# Designing a minibinder for an RlpA family protein

The target is a septal ring lytic transglycosylase RlpA family protein from unclassified Caudoviricetes.

Target sequence: MKKLLTAVMLNIGVLFIAQQTFTATFYSDYYEGRKAANGSIFRQSGLTAASNVYKLGTKVKVTNATTGKSVTVKITDRLAKRFSHKIDLSKTAFRQIASLEKGYQKVIVEVVES

Starting binder sequence: QSPELRPLTDKEKKMIIAEFFRGLEMMPNEEEPAKKYRGEIKKEIEKFLKENPNVTKKEFIEFLKKLHDKYFN

Every structure and every effect on binding described here is computed rather than measured.

## The first helix and its neighbouring loop

Trial 1. Is the interaction with the target likely to be reinforced by the binder mutation p.Arg22Gly?

Prediction: No, likely undermined. Binder Arg22, in helix 1, hydrogen-bonds to the backbone of target Phe26. Glycine has no side chain to do this and may also loosen the helix. The variant cannot be placed reliably, so the starting design remains the parent sequence, the best so far.

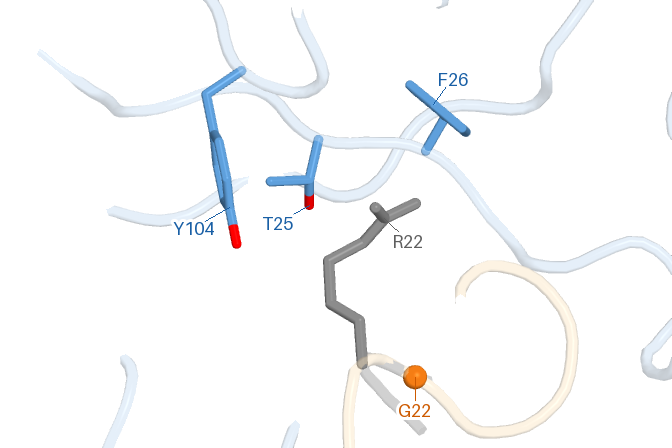
p.Arg22Gly overlaid on the parent pose near target Thr25, Phe26 and Tyr104, with the old side chain gray, the new residue orange and the target blue. In every panel, a dashed line is a polar contact in that particular model; the text follows the consensus of the predictions, so the two can differ.

Trial 2. Does p.Glu19Asn + p.Glu30Arg tend to improve or spoil binding?

Prediction: It tends to spoil it badly. Binder Glu19 rests against target Phe26 and Ser28 and forms a salt bridge with Lys91, while Glu30, in the binder's loop, hydrogen-bonds to target Tyr31. With both acids replaced, no convincing binding arrangement emerges. Either mutation could be responsible, and neither is kept.

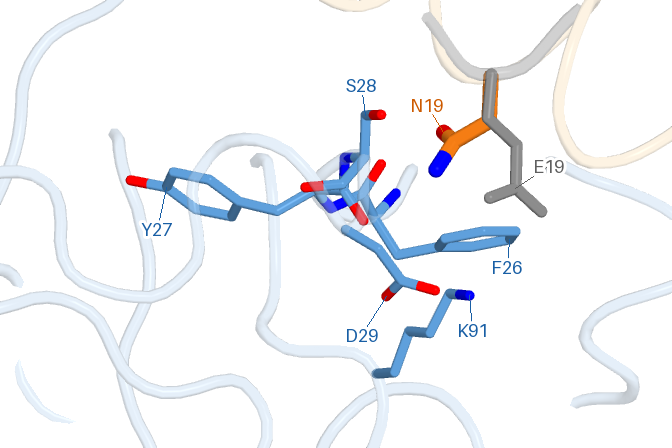
p.Glu19Asn near target Phe26, Ser28, Asp29 and Lys91.

Trial 3. Would you estimate that p.Lys11Ala improves, impairs or maintains binding?

Prediction: Likely maintains. Helix 1 loses its salt bridge to target Glu101, and the alanine makes no lasting contact. Elsewhere, binder His68 gains a hydrogen bond to target Arg34. The bridge appears dispensable, but the parent sequence keeps Lys11.

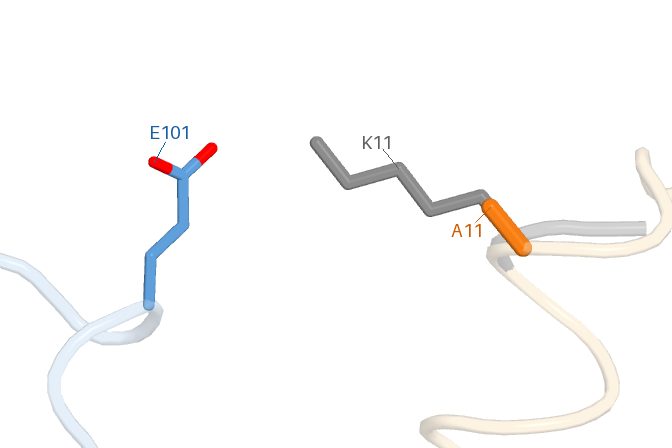
p.Lys11Ala beside target Glu101.

Trial 4. Is binding preserved, improved or reduced following p.Gly23Ser?

Prediction: Improved. Binder Gly23 offers only a backbone hydrogen bond to target Tyr31. Serine keeps it, nestles against that tyrosine and adds a hydrogen bond to the backbone of target Ser28, suggesting room here for a small polar group. Binder His68 also gains a hydrogen bond to target Tyr30, and binder Glu19 no longer sits near the like charge of target Asp29. Ser23 joins the parent sequence.

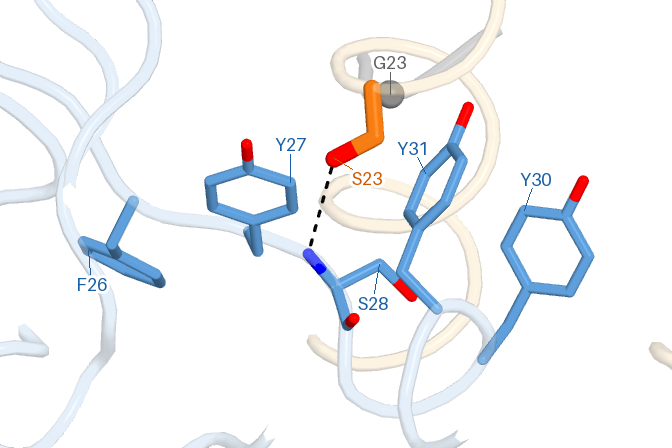
p.Gly23Ser among target Ser28, Tyr30 and Tyr31.

Trial 5. Does p.Ser23Pro weaken the interaction?

Prediction: Yes, severely. Proline lacks the hydroxyl that reaches target Ser28, and its backbone nitrogen cannot donate a helical hydrogen bond. It plausibly distorts helix 1 beside target Tyr31. The binder's placement becomes uncertain, and serine stays.

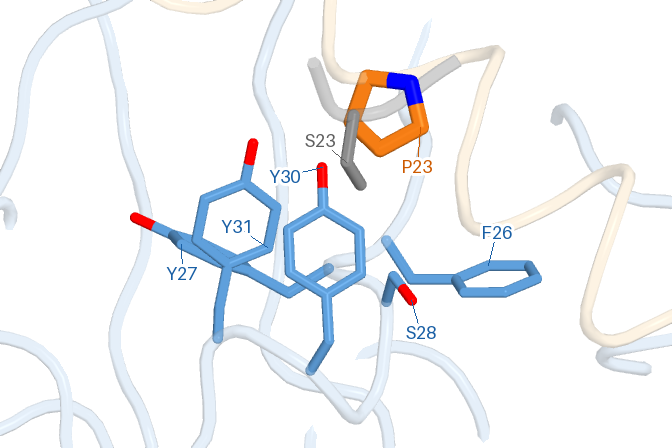
p.Ser23Pro near target Tyr27, Ser28 and Tyr31.

Trial 6. Does p.Glu19Ala + p.Glu30Leu make the binder stick better?

Prediction: No, it makes binding far worse. In the parent sequence, Glu19 pairs with target Lys91, and Glu30 engages target Tyr31 and Arg34. Nonpolar replacements cannot supply these polar links, and no dependable complex results. The pair is dropped, with the two effects still unseparated.

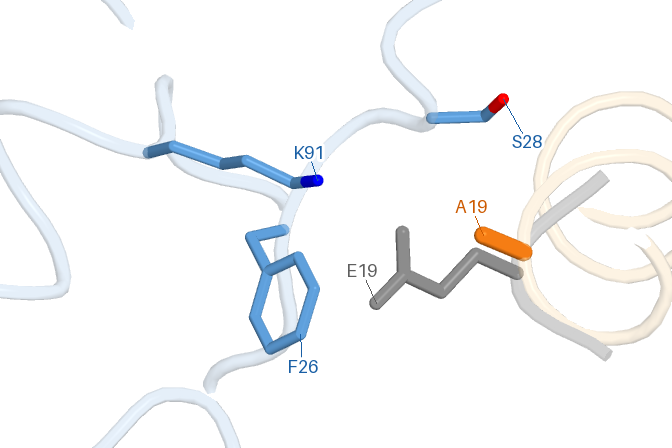
p.Glu19Ala overlaid on the parent pose near target Phe26, Ser28 and Lys91.

## Around target Tyr30 and Leu79

Trial 7. Is the interaction likely to be reinforced by p.Phe20Ala?

Prediction: No, likely greatly undermined. Binder Phe20, in helix 1, lies against target Tyr30. Alanine's methyl group is probably too small to cover that aromatic ring, and the variant finds no clear seat on the target. Phenylalanine stays.

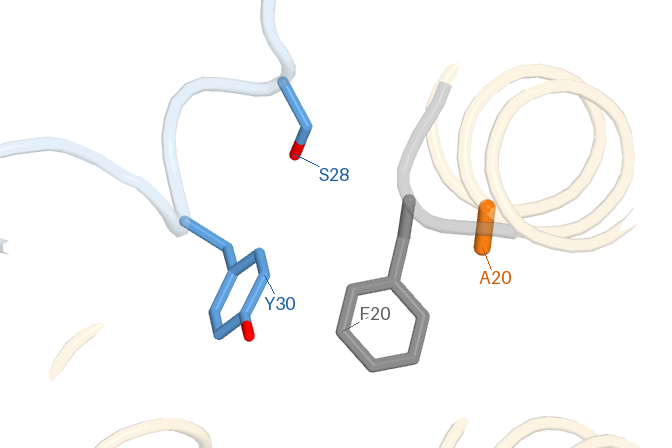
p.Phe20Ala overlaid on the parent pose near target Ser28 and Tyr30.

Trial 8. Does p.Glu25Met + p.Lys57Leu tend to improve or spoil binding?

Prediction: It tends to spoil it greatly. Binder Glu25, in helix 1, only grazes target Ala80, Arg82 and Phe83. Binder Lys57, in helix 3, forms a salt bridge with target Asp29, although it also lies near target Lys91. Losing that bridge is one possible cause, but the variant's geometry is unresolved and neither mutation is tested alone. Both are discarded.

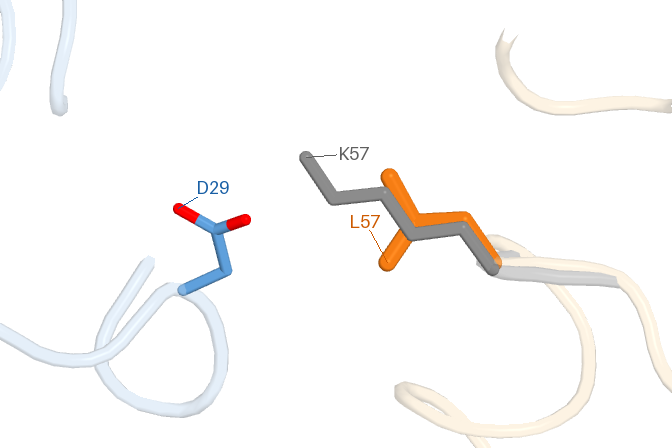
p.Lys57Leu overlaid on the parent pose beside target Asp29.

Trial 9. Would you expect p.Phe20Leu + p.Met27Ile to improve, impair or maintain binding?

Prediction: Likely impairs, by a wide margin. Binder Phe20 meets target Tyr30, and the loop's Met27 meets target Tyr27 and Tyr31. Both replacements are hydrophobic, yet no trustworthy fit appears, so shape seems to matter at one or both sites. The parent sequence stands.

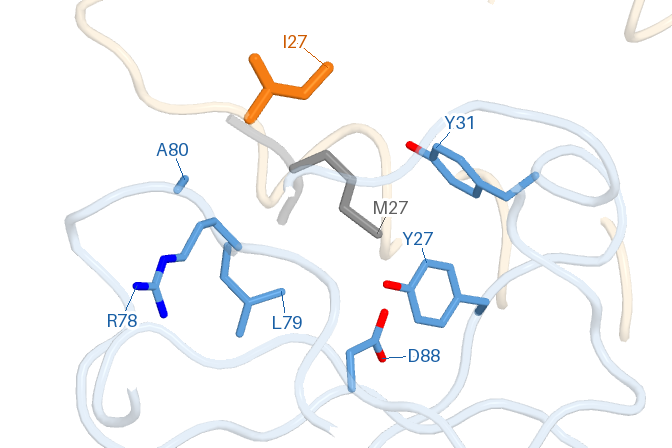
p.Met27Ile overlaid on the parent pose near target Tyr27, Tyr31 and Leu79.

Trial 10. Is binding preserved, improved or reduced following p.Met26Ile + p.Pro28Arg?

Prediction: Improved. At the end of helix 1, Ile26 retains methionine's contacts with target Leu79, Phe83 and Lys86 and the backbone hydrogen bond with Ala80, and also touches Asp88. In the loop, Arg28 keeps proline's contacts with target Arg78 and Leu79, adding Ala37 and a salt bridge to Asp77. Binder Lys57 loses its packing against target Asp29. Better fit, charge pairing or both may explain the gain, and both mutations enter the parent sequence.

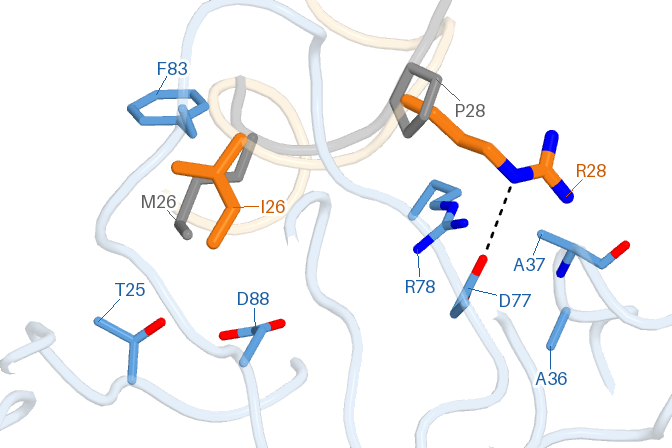
p.Met26Ile + p.Pro28Arg near target Ala37, Asp77, Arg78, Phe83 and Asp88.

## The binding face of helix 1

Trial 11. Does p.Ser23Trp weaken the interaction?

Prediction: Yes, drastically. Binder Ser23 sits between the backbone of target Ser28 and the ring of Tyr31. Tryptophan is probably far too bulky for this space, and the variant has no well-defined docking position. Serine is retained.

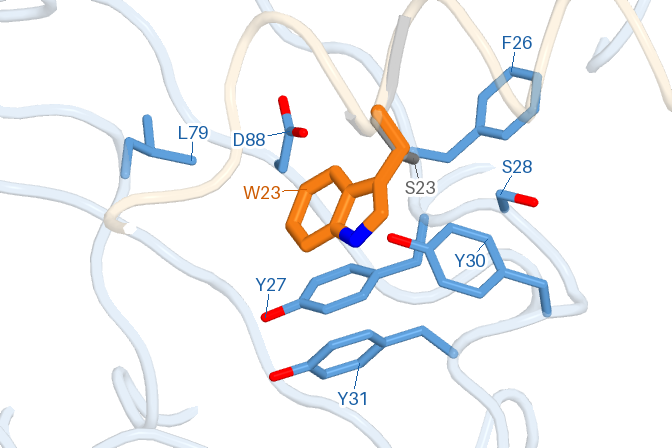
p.Ser23Trp among target Tyr27, Ser28, Tyr31 and Leu79.

Trial 12. Does p.Glu19Tyr make the binder stick better?

Prediction: No, binding becomes much worse. Binder Glu19 now changes alone, and that suffices to leave the complex in doubt. A large neutral ring cannot form the salt bridge to target Lys91 and may fit poorly against target Phe26 and Ser28. Glutamate stays.

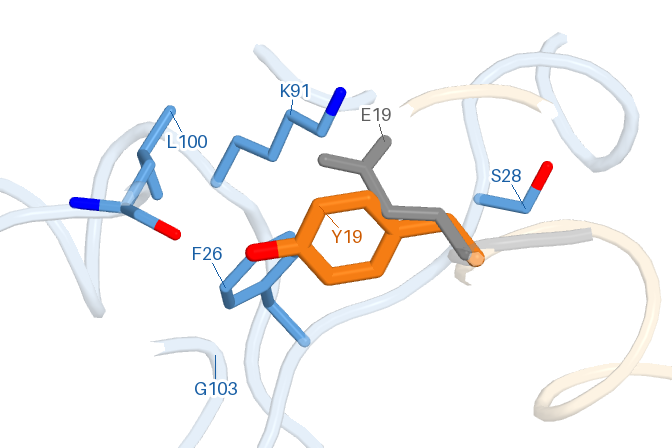
p.Glu19Tyr overlaid on the parent pose near target Phe26, Lys91 and Leu100.

Trial 13. Is the interaction likely to be reinforced by p.Leu24Gly?

Prediction: No, likely undermined. Binder Leu24 leans on target Tyr30, whereas glycine merely brushes target Tyr31. Binder His68 also loses its hydrogen bond to target Arg34. Reduced hydrophobic cover and a more flexible helix are both plausible costs, so leucine remains.

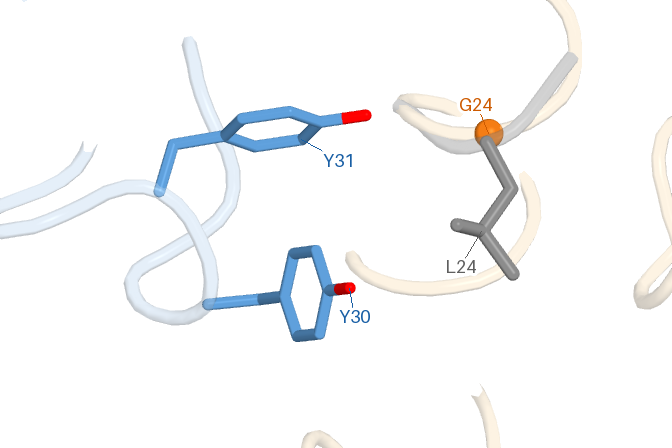
p.Leu24Gly beside target Tyr30 and Tyr31.

## The binder's loop and the helices around it

Trial 14. Does p.Met27Arg tend to improve or spoil binding?

Prediction: It tends to improve it. Binder Met27 touches target Tyr27, Tyr31 and Leu79. Arginine keeps both tyrosine contacts, hydrogen-bonds to target Tyr27 and forms salt bridges with target Asp77 and Asp88. Its long stem and charged tip appear to suit this aromatic, acidic site.

Elsewhere, binder Arg28 gives up target Ala37 and Asp77, and binder Ser23 loses its packing against target Tyr31. Binder Arg22 settles against target Phe26, and binder Lys65 gains a backbone hydrogen bond to target Arg34. Arg27 is carried forward.

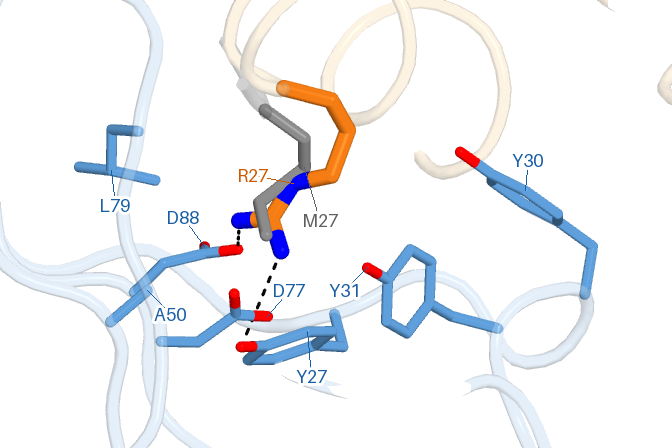
p.Met27Arg among target Tyr27, Tyr31, Asp77 and Asp88.

Trial 15. Would you estimate that p.Ile61Arg improves, impairs or maintains binding?

Prediction: Likely impairs, and heavily. In helix 3, arginine touches target Asp29 as isoleucine does, without forming a salt bridge. Binder Glu19 loses its packing with target Ser28, as does binder Lys65 with target Tyr30. Binder Glu30 switches its hydrogen bond from target Tyr30 to Tyr31, while binder Ser23 gains contact with both. The longer side chain may disturb the fit, though these shifts do not clearly explain so large a loss. Isoleucine stays.

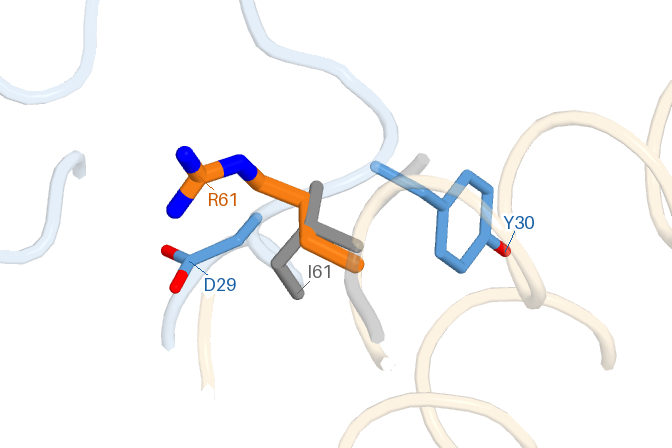
p.Ile61Arg beside target Asp29 and Tyr30.

Trial 16. Is binding preserved, improved or reduced following p.Ile26Gly?

Prediction: Reduced. The backbone hydrogen bond with target Ala80 survives, but contacts with target Leu79, Phe83, Lys86 and Asp88 vanish. Filling this space appears to matter, and a new contact between binder Ser23 and target Tyr30 does not compensate. The parent sequence keeps Ile26.

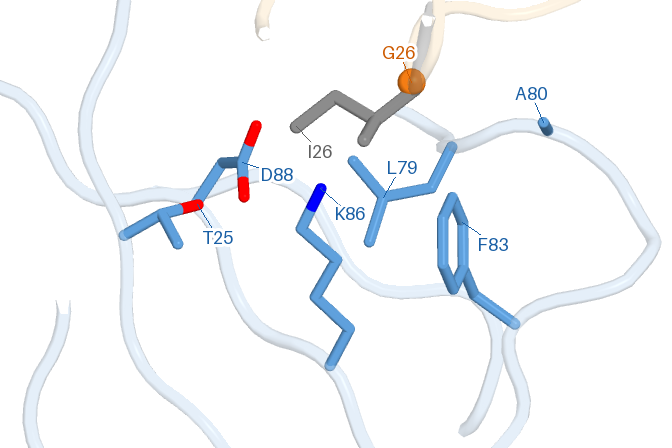
p.Ile26Gly near target Leu79, Ala80, Phe83 and Lys86.

Trial 17. Does p.Glu19Gln weaken the interaction?

Prediction: Yes, greatly. Glutamine still rests against target Phe26 and Ser28, but a hydrogen bond replaces the salt bridge to Lys91. Binder Phe20, Leu24 and Glu30 lose interactions with target Tyr30, while binder Met15, Arg27 and Arg28 gain ones with target Leu100, Leu79 and Arg82, respectively. Glutamine nearly matches glutamate in size, which points to negative charge, absent from every replacement tried here, as the key property. Glu19 stays.

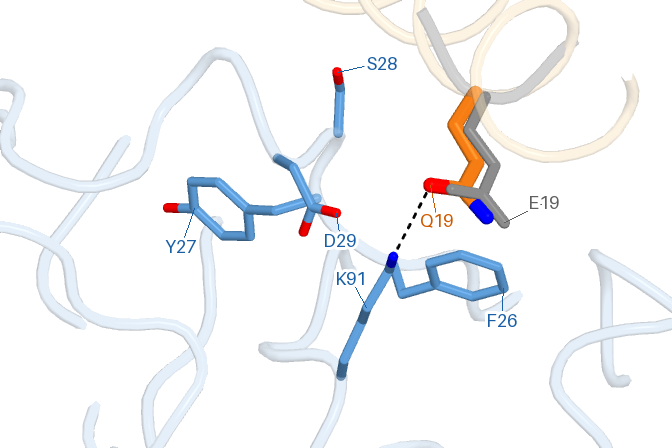
p.Glu19Gln near target Phe26, Ser28 and Lys91.

## The whole interface

The best design carries p.Gly23Ser + p.Met26Ile + p.Met27Arg + p.Pro28Arg. It is predicted to bind far better than the starting design, with a confidently modelled interface.

Final binder sequence: QSPELRPLTDKEKKMIIAEFFRSLEIRRNEEEPAKKYRGEIKKEIEKFLKENPNVTKKEFIEFLKKLHDKYFN

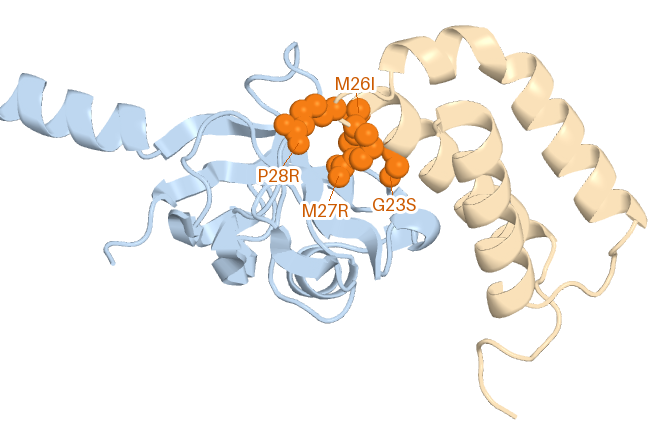
The final complex, with the target pale blue, the binder pale orange and side chains that differ from the start as orange spheres.

What does this target want from a binder? The predictions favor an interface carried by helix 1 and the following loop. Along the helix, they favor glutamate at binder position 19 for target Lys91, substantial hydrophobic side chains at 20 and 24 for target Tyr30, and arginine at 22 and a small serine at 23 for the target's backbone. Binder position 26 suits a space-filling residue such as isoleucine, and 27 an arginine that reaches target Asp77 and Asp88. In helix 3, isoleucine is favored over arginine at 61. Binder Lys11 seems optional, while the separate contributions of binder Arg28, Glu30 and Lys57 remain unknown.

The predictions argue against neutralizing binder position 19, putting proline or a bulky ring at 23, stripping the side chains from 20, 22, 24 or 26, and adding a positive charge merely because a target acid lies nearby.